Client: An arginine flanked by a tyrosine and a glutamate stands out on one helix of my target, a bacterial TetR family transcriptional regulator.

The target sequence is: MTNSAATTNRPGKRERLVAAACELVYRQGVARTTLADIAQAADVPVGNVYYYFKTKDDIIAAVVRARADQIESALAALERRHRSPKGRLKGLIGLLAEQANSMAQYGCPHGTLCSELAKHTADPLAAPLMQIPLAWAEQQFRAMGRRDAPDLAIELVSAYQGSAVLASALAEPELMARRTRRLEKWIDALGA

My starting minibinder, 81 residues long, is: MSKKEKEKSNKKIMKRFRKLIDDIYMNFSANPEGASAKTYKKFLKRYKKLEKLAKAAGNKDVLFMLHQAKDSLIAARVFID

Backbone model:
Amino acid sequence: MTNSAATTNRPGKRERLVAAACELVYRQGVARTTLADIAQAADVPVGNVYYYFKTKDDIIAAVVRARADQIESALAALERRHRSPKGRLKGLIGLLAEQANSMAQYGCPHGTLCSELAKHTADPLAAPLMQIPLAWAEQQFRAMGRRDAPDLAIELVSAYQGSAVLASALAEPELMARRTRRLEKWIDALGA
Amino acid sequence: MSKKEKEKSNKKIMKRFRKLIDDIYMNFSANPEGASAKTYKKFLKRYKKLEKLAKAAGNKDVLFMLHQAKDSLIAARVFID
Repeated sequence: MTNSAATTNRPGKRERLVAAACELVYRQGVARTTLADIAQAADVPVGNVYYYFKTKDDIIAAVVRARADQIESALAALERRHRSPKGRLKGLIGLLAEQANSMAQYGCPHGTLCSELAKHTADPLAAPLMQIPLAWAEQQFRAMGRRDAPDLAIELVSAYQGSAVLASALAEPELMARRTRRLEKWIDALGA
Repeated sequence: MSKKEKEKSNKKIMKRFRKLIDDIYMNFSANPEGASAKTYKKFLKRYKKLEKLAKAAGNKDVLFMLHQAKDSLIAARVFID
């Protein structure tokens, strides 16, 4: 078998197409994103796209899966970096705060995709993008000894999703900073 | 600069952001066990040079790539000590 991905200069064509699709969908939405746009952004010949994806729906499904994988990977890394459940929750809040400029310009990549896809289909294709952080946050609150952990997880995810909506709607990245500071204080108070 | 010269310059900056984002992915998310603070610092240095160019250009496509590269670095940092 070849060396790890760290020894390659470039991701494969499929990975580049999915990454470009994630970026374009986040920037301009599903409706305004074509396979040709994705091919150009990924530096992949448009004819090669059909080897990997037959339809726009196929690549949107791959986008949802890729975003879900990114969430899972980031949460796993937070668990390795922070040993306490309270530290893990604050670590997540810190990552969101650092993304305030993106969130003010484009919203949350997960929440906006969920809202857009809900308008196109009754099938909740993007549900994992919320289910994964909800389940993870509940785990952390449960580890803190909280029997109201499911409700606390909903409060946390609702708060940062709502903050992203307000930041983008009002073009106010500082709203993210204010909201994340209050969420950190709220987390700190729960252990009493 | 003419409109055509600005478009060519912006495309070059966006390609450099693409390369940086790809390199970050390959050295962190794709290989978290190989992640290192040394490599992160090299990519942060590349990011800072591109940030300067992107802000001077003021083009919204270029600025989007700047934000994506920053978010990529933020995500990558969780993989190092």

Consultant: That arginine is the target's R27, beside Y26 and E23. Every structure here is predicted, and every binding verdict is computed from those structures rather than measured.

Client: The binder's Q68, in helix 3, rests against the target's E23 and Y26. Where does the Q68S mutant stand relative to the start?

Consultant: Behind it in predicted binding, so the start remains the current lead. The mutant has no reliable pose, but serine is probably too short to reach those residues.

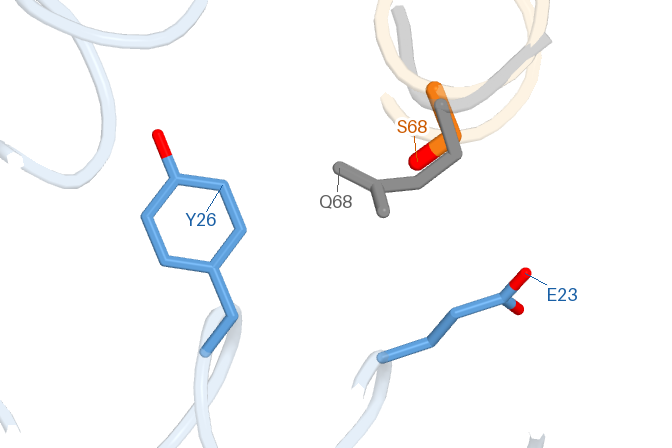
Q68S beside target E23 and Y26, with the old side chain gray, the new one orange and the target's residues blue. Only one of the repeated predictions is pictured each time, with dashes for its possible hydrogen bonds; the description keeps to bonds found in a majority of the models.

Client: The binder's K19, in helix 1, grazes target N9, while F64, in helix 3, lies against target E23, R27 and Y106. Would K19R with F64L be preferred?

Consultant: No, the current lead is predicted to bind far better, and the mutant's placement is uncertain. Leucine may be a poor replacement for a broad ring against arginine and tyrosine, though K19R could share the blame.

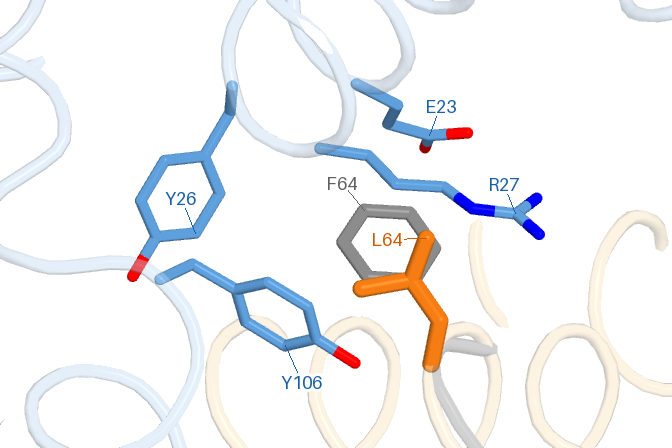
F64L laid onto the earlier design's pose, with target E23, Y26, R27 and Y106.

Client: G34, in a binder loop, has no lasting contact. Will the target be bound less tightly after G34L?

Consultant: No, far more tightly by prediction, and this becomes the current lead. L34 meets target T7. The binder's M26 also gains target N9, and its N27 touches target A6 and hydrogen-bonds to the T7 backbone. Leucine may offer the target's N-terminal stretch a surface to settle on while making the loop less flexible.

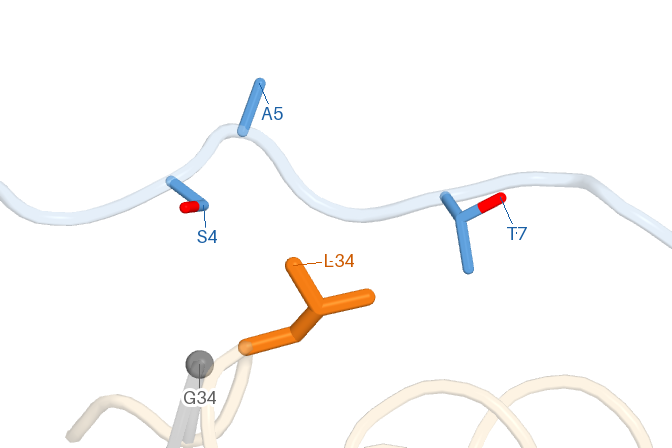
G34L with target S4, A5 and T7.

Client: The binder's I74, in helix 3, contacts target E98 and Q99. Does I74M show enhanced affinity?

Consultant: No, predicted affinity is comparable, so I74 stays. Methionine keeps only E98. The binder's R18 and M65 gain target A41 and E23 respectively, but R18 nears the like-charged R27, and binder I80 loses its backbone hydrogen bond to target R81. These shifts may cancel.

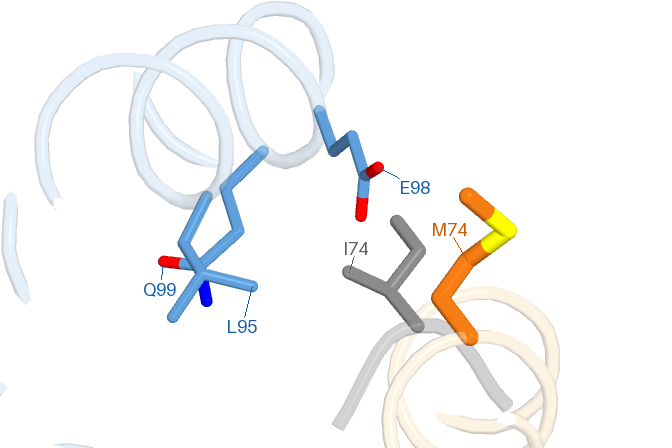
I74M with target L95, E98 and Q99.

Client: In binder helix 3, D71 touches target Q99 and hydrogen-bonds to S102, while F79 skims target S73 and R80. With D71E and F79L, would the binder hold on more firmly?

Consultant: No, it is expected to hold far less firmly, and no dependable pose emerges. Glutamate's extra length may spoil the hydrogen bond, but that cannot be separated from losing the ring at 79.

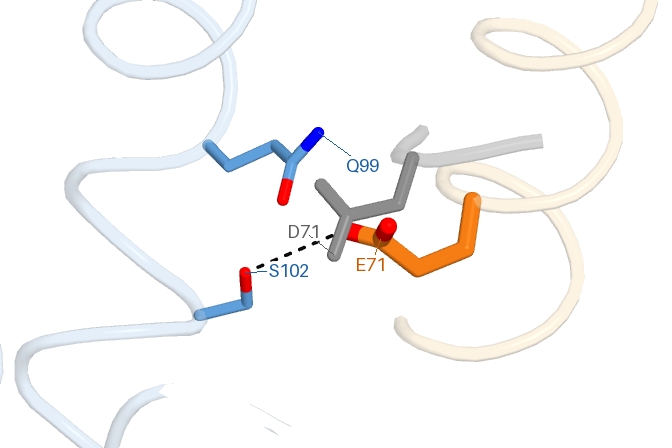
D71E with target Q99 and S102.

Client: The binder's S9, in helix 1, makes no consistent contact, and its loop residue S36 brushes target N3. Where does S9K with S36D stand?

Consultant: Behind the current lead in modelled binding. Neither new residue engages the target steadily, and binder I80 loses its backbone bond to target R81. The contacts offer little explanation beyond that.

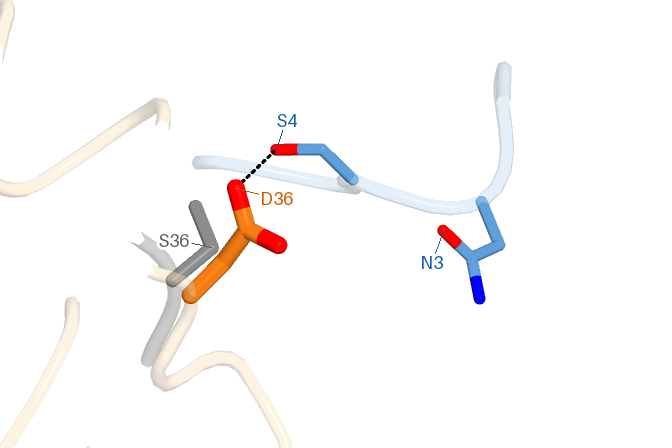
S36D with target N3 and S4.

Client: The binder's D61, in helix 3, sits against target R27 and forms a salt bridge with it. Would D61Q be preferred?

Consultant: No, the predictions favor the current lead by a wide margin. The mutant cannot be placed with confidence. Glutamine is longer and neutral, which suggests that a short acidic side chain opposite R27 matters.

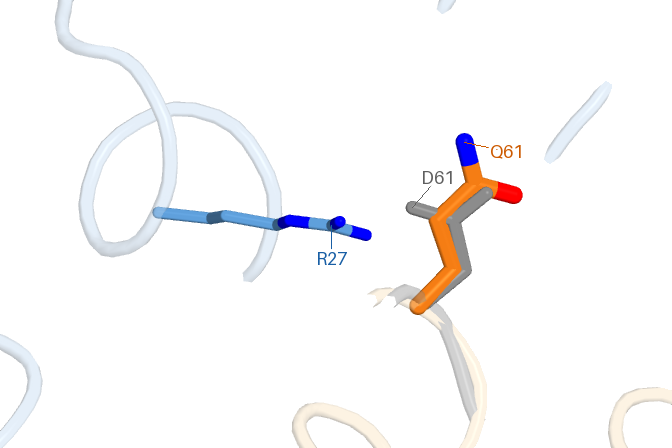
D61Q laid onto the earlier design's pose, with target R27.

Client: A75, also in binder helix 3, has no steady partner. Will the target be bound less tightly after A75V?

Consultant: No, more tightly in the predictions, so V75 joins L34 in the current lead. Valine lightly touches target L95 and Q99, and binder V78 gains target L78. A little more nonpolar bulk may seat this end of the helix better, even though binder Y25 loses target P11 and E15, and binder M26 loses target R10.

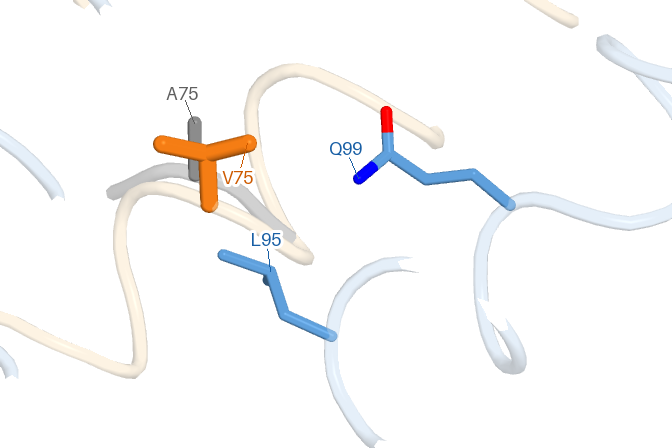
A75V with target L95 and Q99.

Client: The binder's R77, in helix 3, forms a salt bridge with target E98. Does R77I enhance affinity?

Consultant: No, computed affinity is greatly diminished, with no trustworthy pose. Isoleucine cannot pair with the glutamate's charge, which is the likely cost.

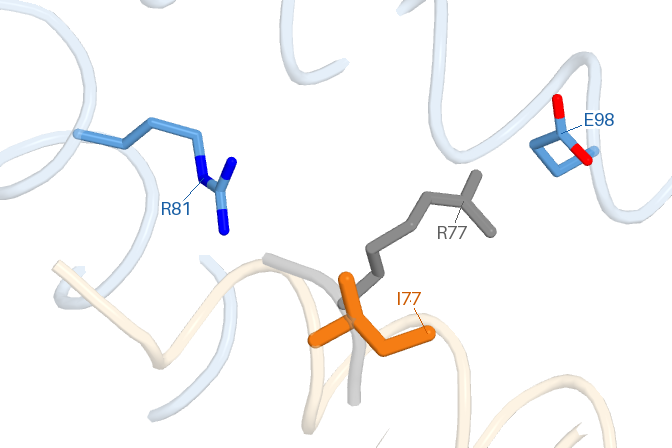
R77I with target R81 and E98.

Client: The binder's loop residue L34 leans on target T7. Would L34Y hold the target more firmly?

Consultant: No, about as firmly as before by prediction, so leucine stays. Tyrosine also meets T7, and binder Y25 regains a hydrogen bond to target E15. Either bulky side chain seems to supply enough surface.

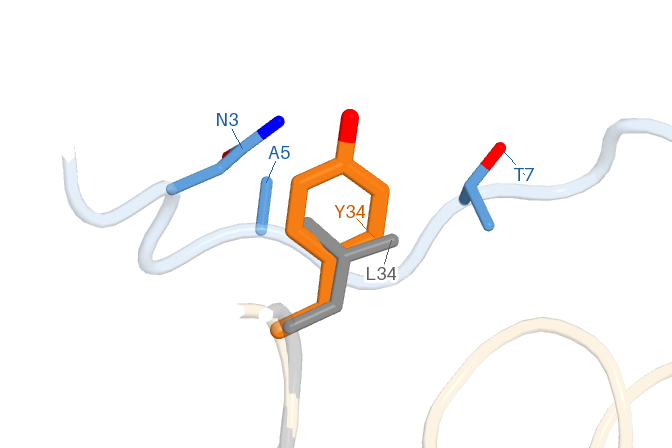
L34Y with target N3, A5 and T7.

Client: The binder's K15, in helix 1, just reaches target D43, and its F64 now nestles among target E23, Y26, R27 and Y106. Where does K15H with F64H stand?

Consultant: Far behind the current lead in predicted binding. H15 has no stable contact. H64 keeps R27 and Y106, even hydrogen-bonding to the latter, but loses E23 and Y26. The binder's Q68 shifts from Y26 to E23, and its D61 loses the R27 salt bridge. A smaller, polar ring probably fills this site poorly, although K15H may contribute.

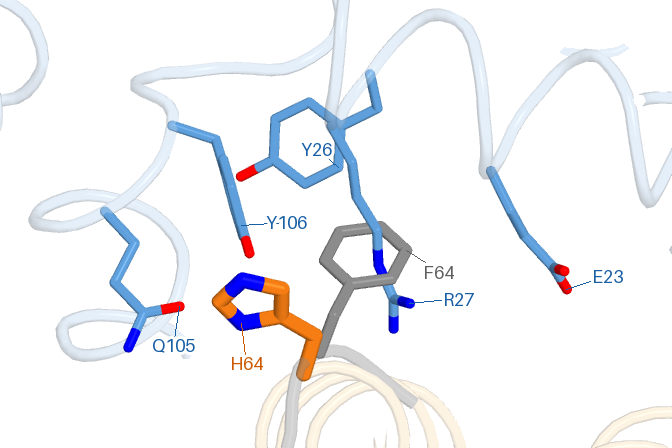
F64H with target E23, Y26, R27, Q105 and Y106.

Client: The binder's D22, in helix 1, touches target P11, and its loop residue E33 grazes target T2. Would D22V with E33L be preferred?

Consultant: No, the current lead is expected to bind far better. There is no reliable pose to explain why. Valine's branching near the backbone may suit the helix poorly, or E33L may be responsible.

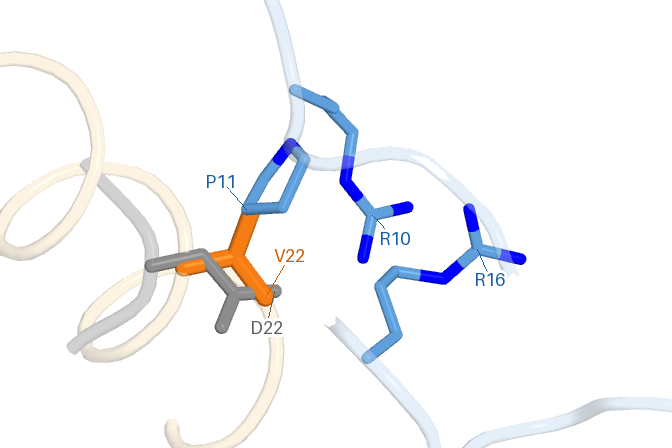
D22V laid onto the earlier design's pose, with target R10, P11 and R16.

Client: In binder helix 3, M65 brushes target E23 and Q68 lies against target Y26. Will the target be bound less tightly after M65L and Q68M?

Consultant: No, more tightly as modelled, and both enter the current lead. L65 and M68 each press against E23, plausibly along its nonpolar stem. The binder's K19 and D23 gain target T8, and its D61 adds packing against R27, while its R18 loses a hydrogen bond to target A41, M26 leaves target P11 and L34 leaves target T7. Neither substitution can take sole credit.

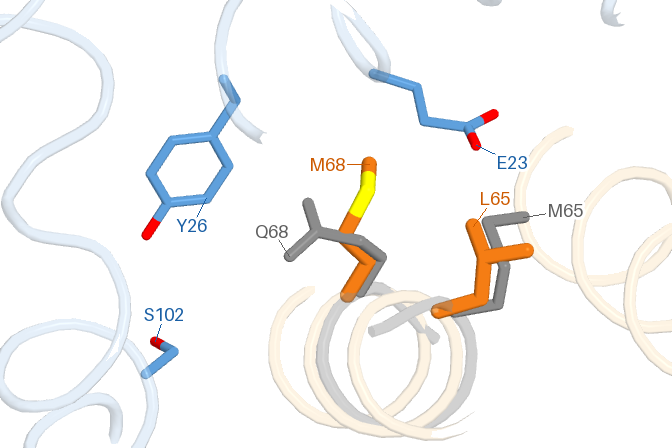
Q68M and M65L with target E23, Y26 and S102.

Client: The binder's R18, in helix 1, touches target A41 and forms a salt bridge with E23, though close to the positive R27. The binder's terminal D81 has no regular contact. Does R18M with D81R enhance affinity?

Consultant: No, predicted affinity falls sharply. M18 touches target A20 instead, binder L65 loses E23, and the new binder R81 sits near the target's R80. The lost salt bridge and the added charge repulsion could both hurt.

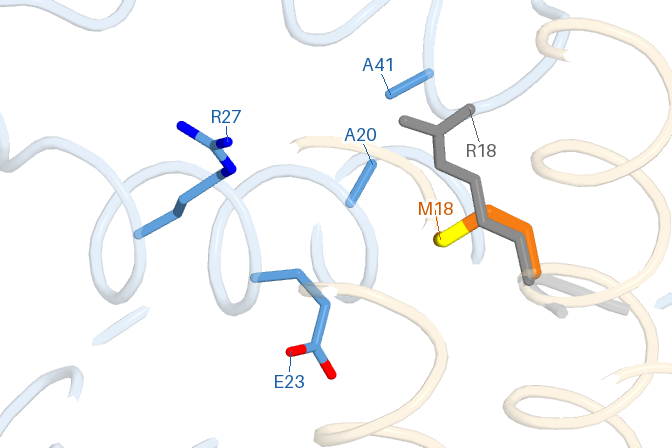
R18M with target A20, E23, R27 and A41.

Client: The binder's T39, in helix 2, skims target A6, and its R77 still pairs with target E98. With T39Y and R77Y, would it hold on more firmly?

Consultant: No, far less firmly by prediction, with no convincing pose. As with R77I, losing the charge pair is a plausible cause, though the added bulk at 39 may also matter.

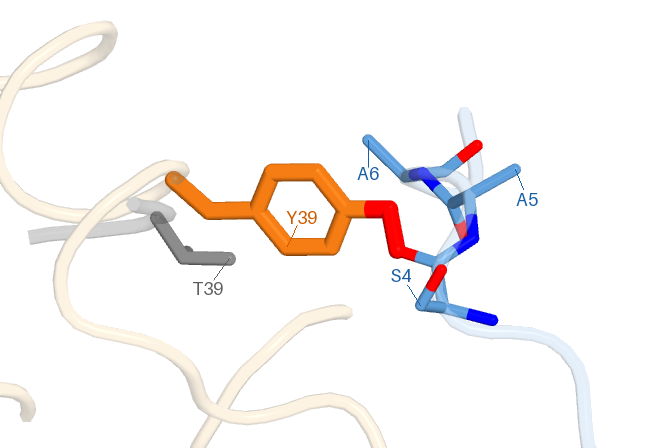
T39Y with target S4, A5 and A6.

Client: The binder's D22 rests on target P11, and its M68 on target E23. Where does D22L with M68Q stand?

Consultant: Ahead in predicted binding, so it becomes the current lead. L22 contacts both P11 and R16 of the target, and Q68 returns to Y26, while binder contacts with target T8 and A6 drop away. Leucine favors helices more than valine does and may suit the proline ring and arginine stem, but the restored glutamine could also account for the gain.

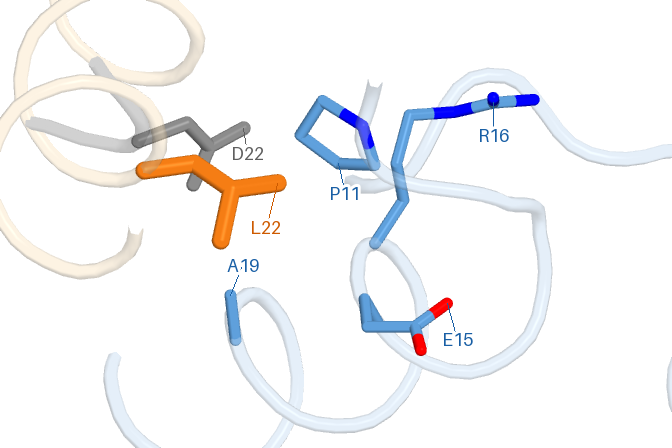
D22L with target P11, E15, R16 and A19.

Client: Which design is best overall?

Consultant: That one, carrying D22L, G34L, M65L and A75V. It is predicted to bind far better than the start, and its interface is modelled with confidence.

Its sequence is: MSKKEKEKSNKKIMKRFRKLILDIYMNFSANPELASAKTYKKFLKRYKKLEKLAKAAGNKDVLFLLHQAKDSLIVARVFID

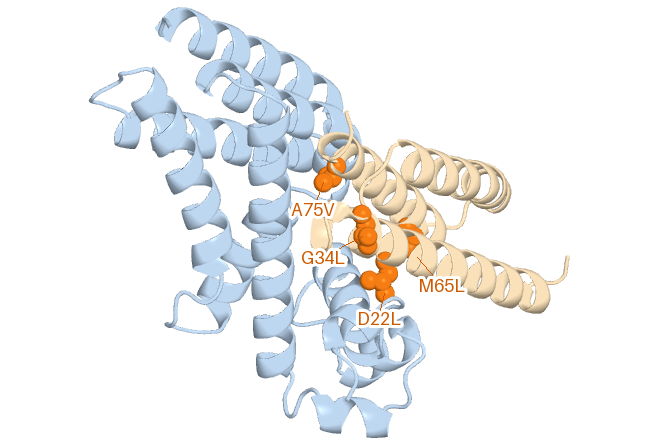
The whole final complex, with the target pale blue, the binder pale orange and the side chains that differ from the start as orange spheres.

Client: What does this target want from a binder?

Consultant: The predictions favor an interface carried mainly by helix 3. At one end, they favor an acidic D61 opposite target R27, a broad nonpolar ring at 64 against Y26, R27 and Y106, leucine at 65 on E23, and a long side chain such as glutamine at 68. Further along, binder H67 and D71 hydrogen-bond to target Y106 and S102 respectively. Nonpolar residues at 74, 75, 78 and 79 suit the surface around target A77, L78, L95 and Q99.

On helix 1, they favor arginine at 18 for target E23 and leucine at 22 for P11 and R16. They also favor leucine or tyrosine over glycine at 34, and arginine at 77, although neither position shows a steady contact in the final model.

They argue against removing the charge at 61 or 77 and against shortening 68 to serine. Smaller side chains at 64, glutamate at 71, valine at 22 and a neutral residue at 18 also look risky, but that evidence comes only from paired substitutions.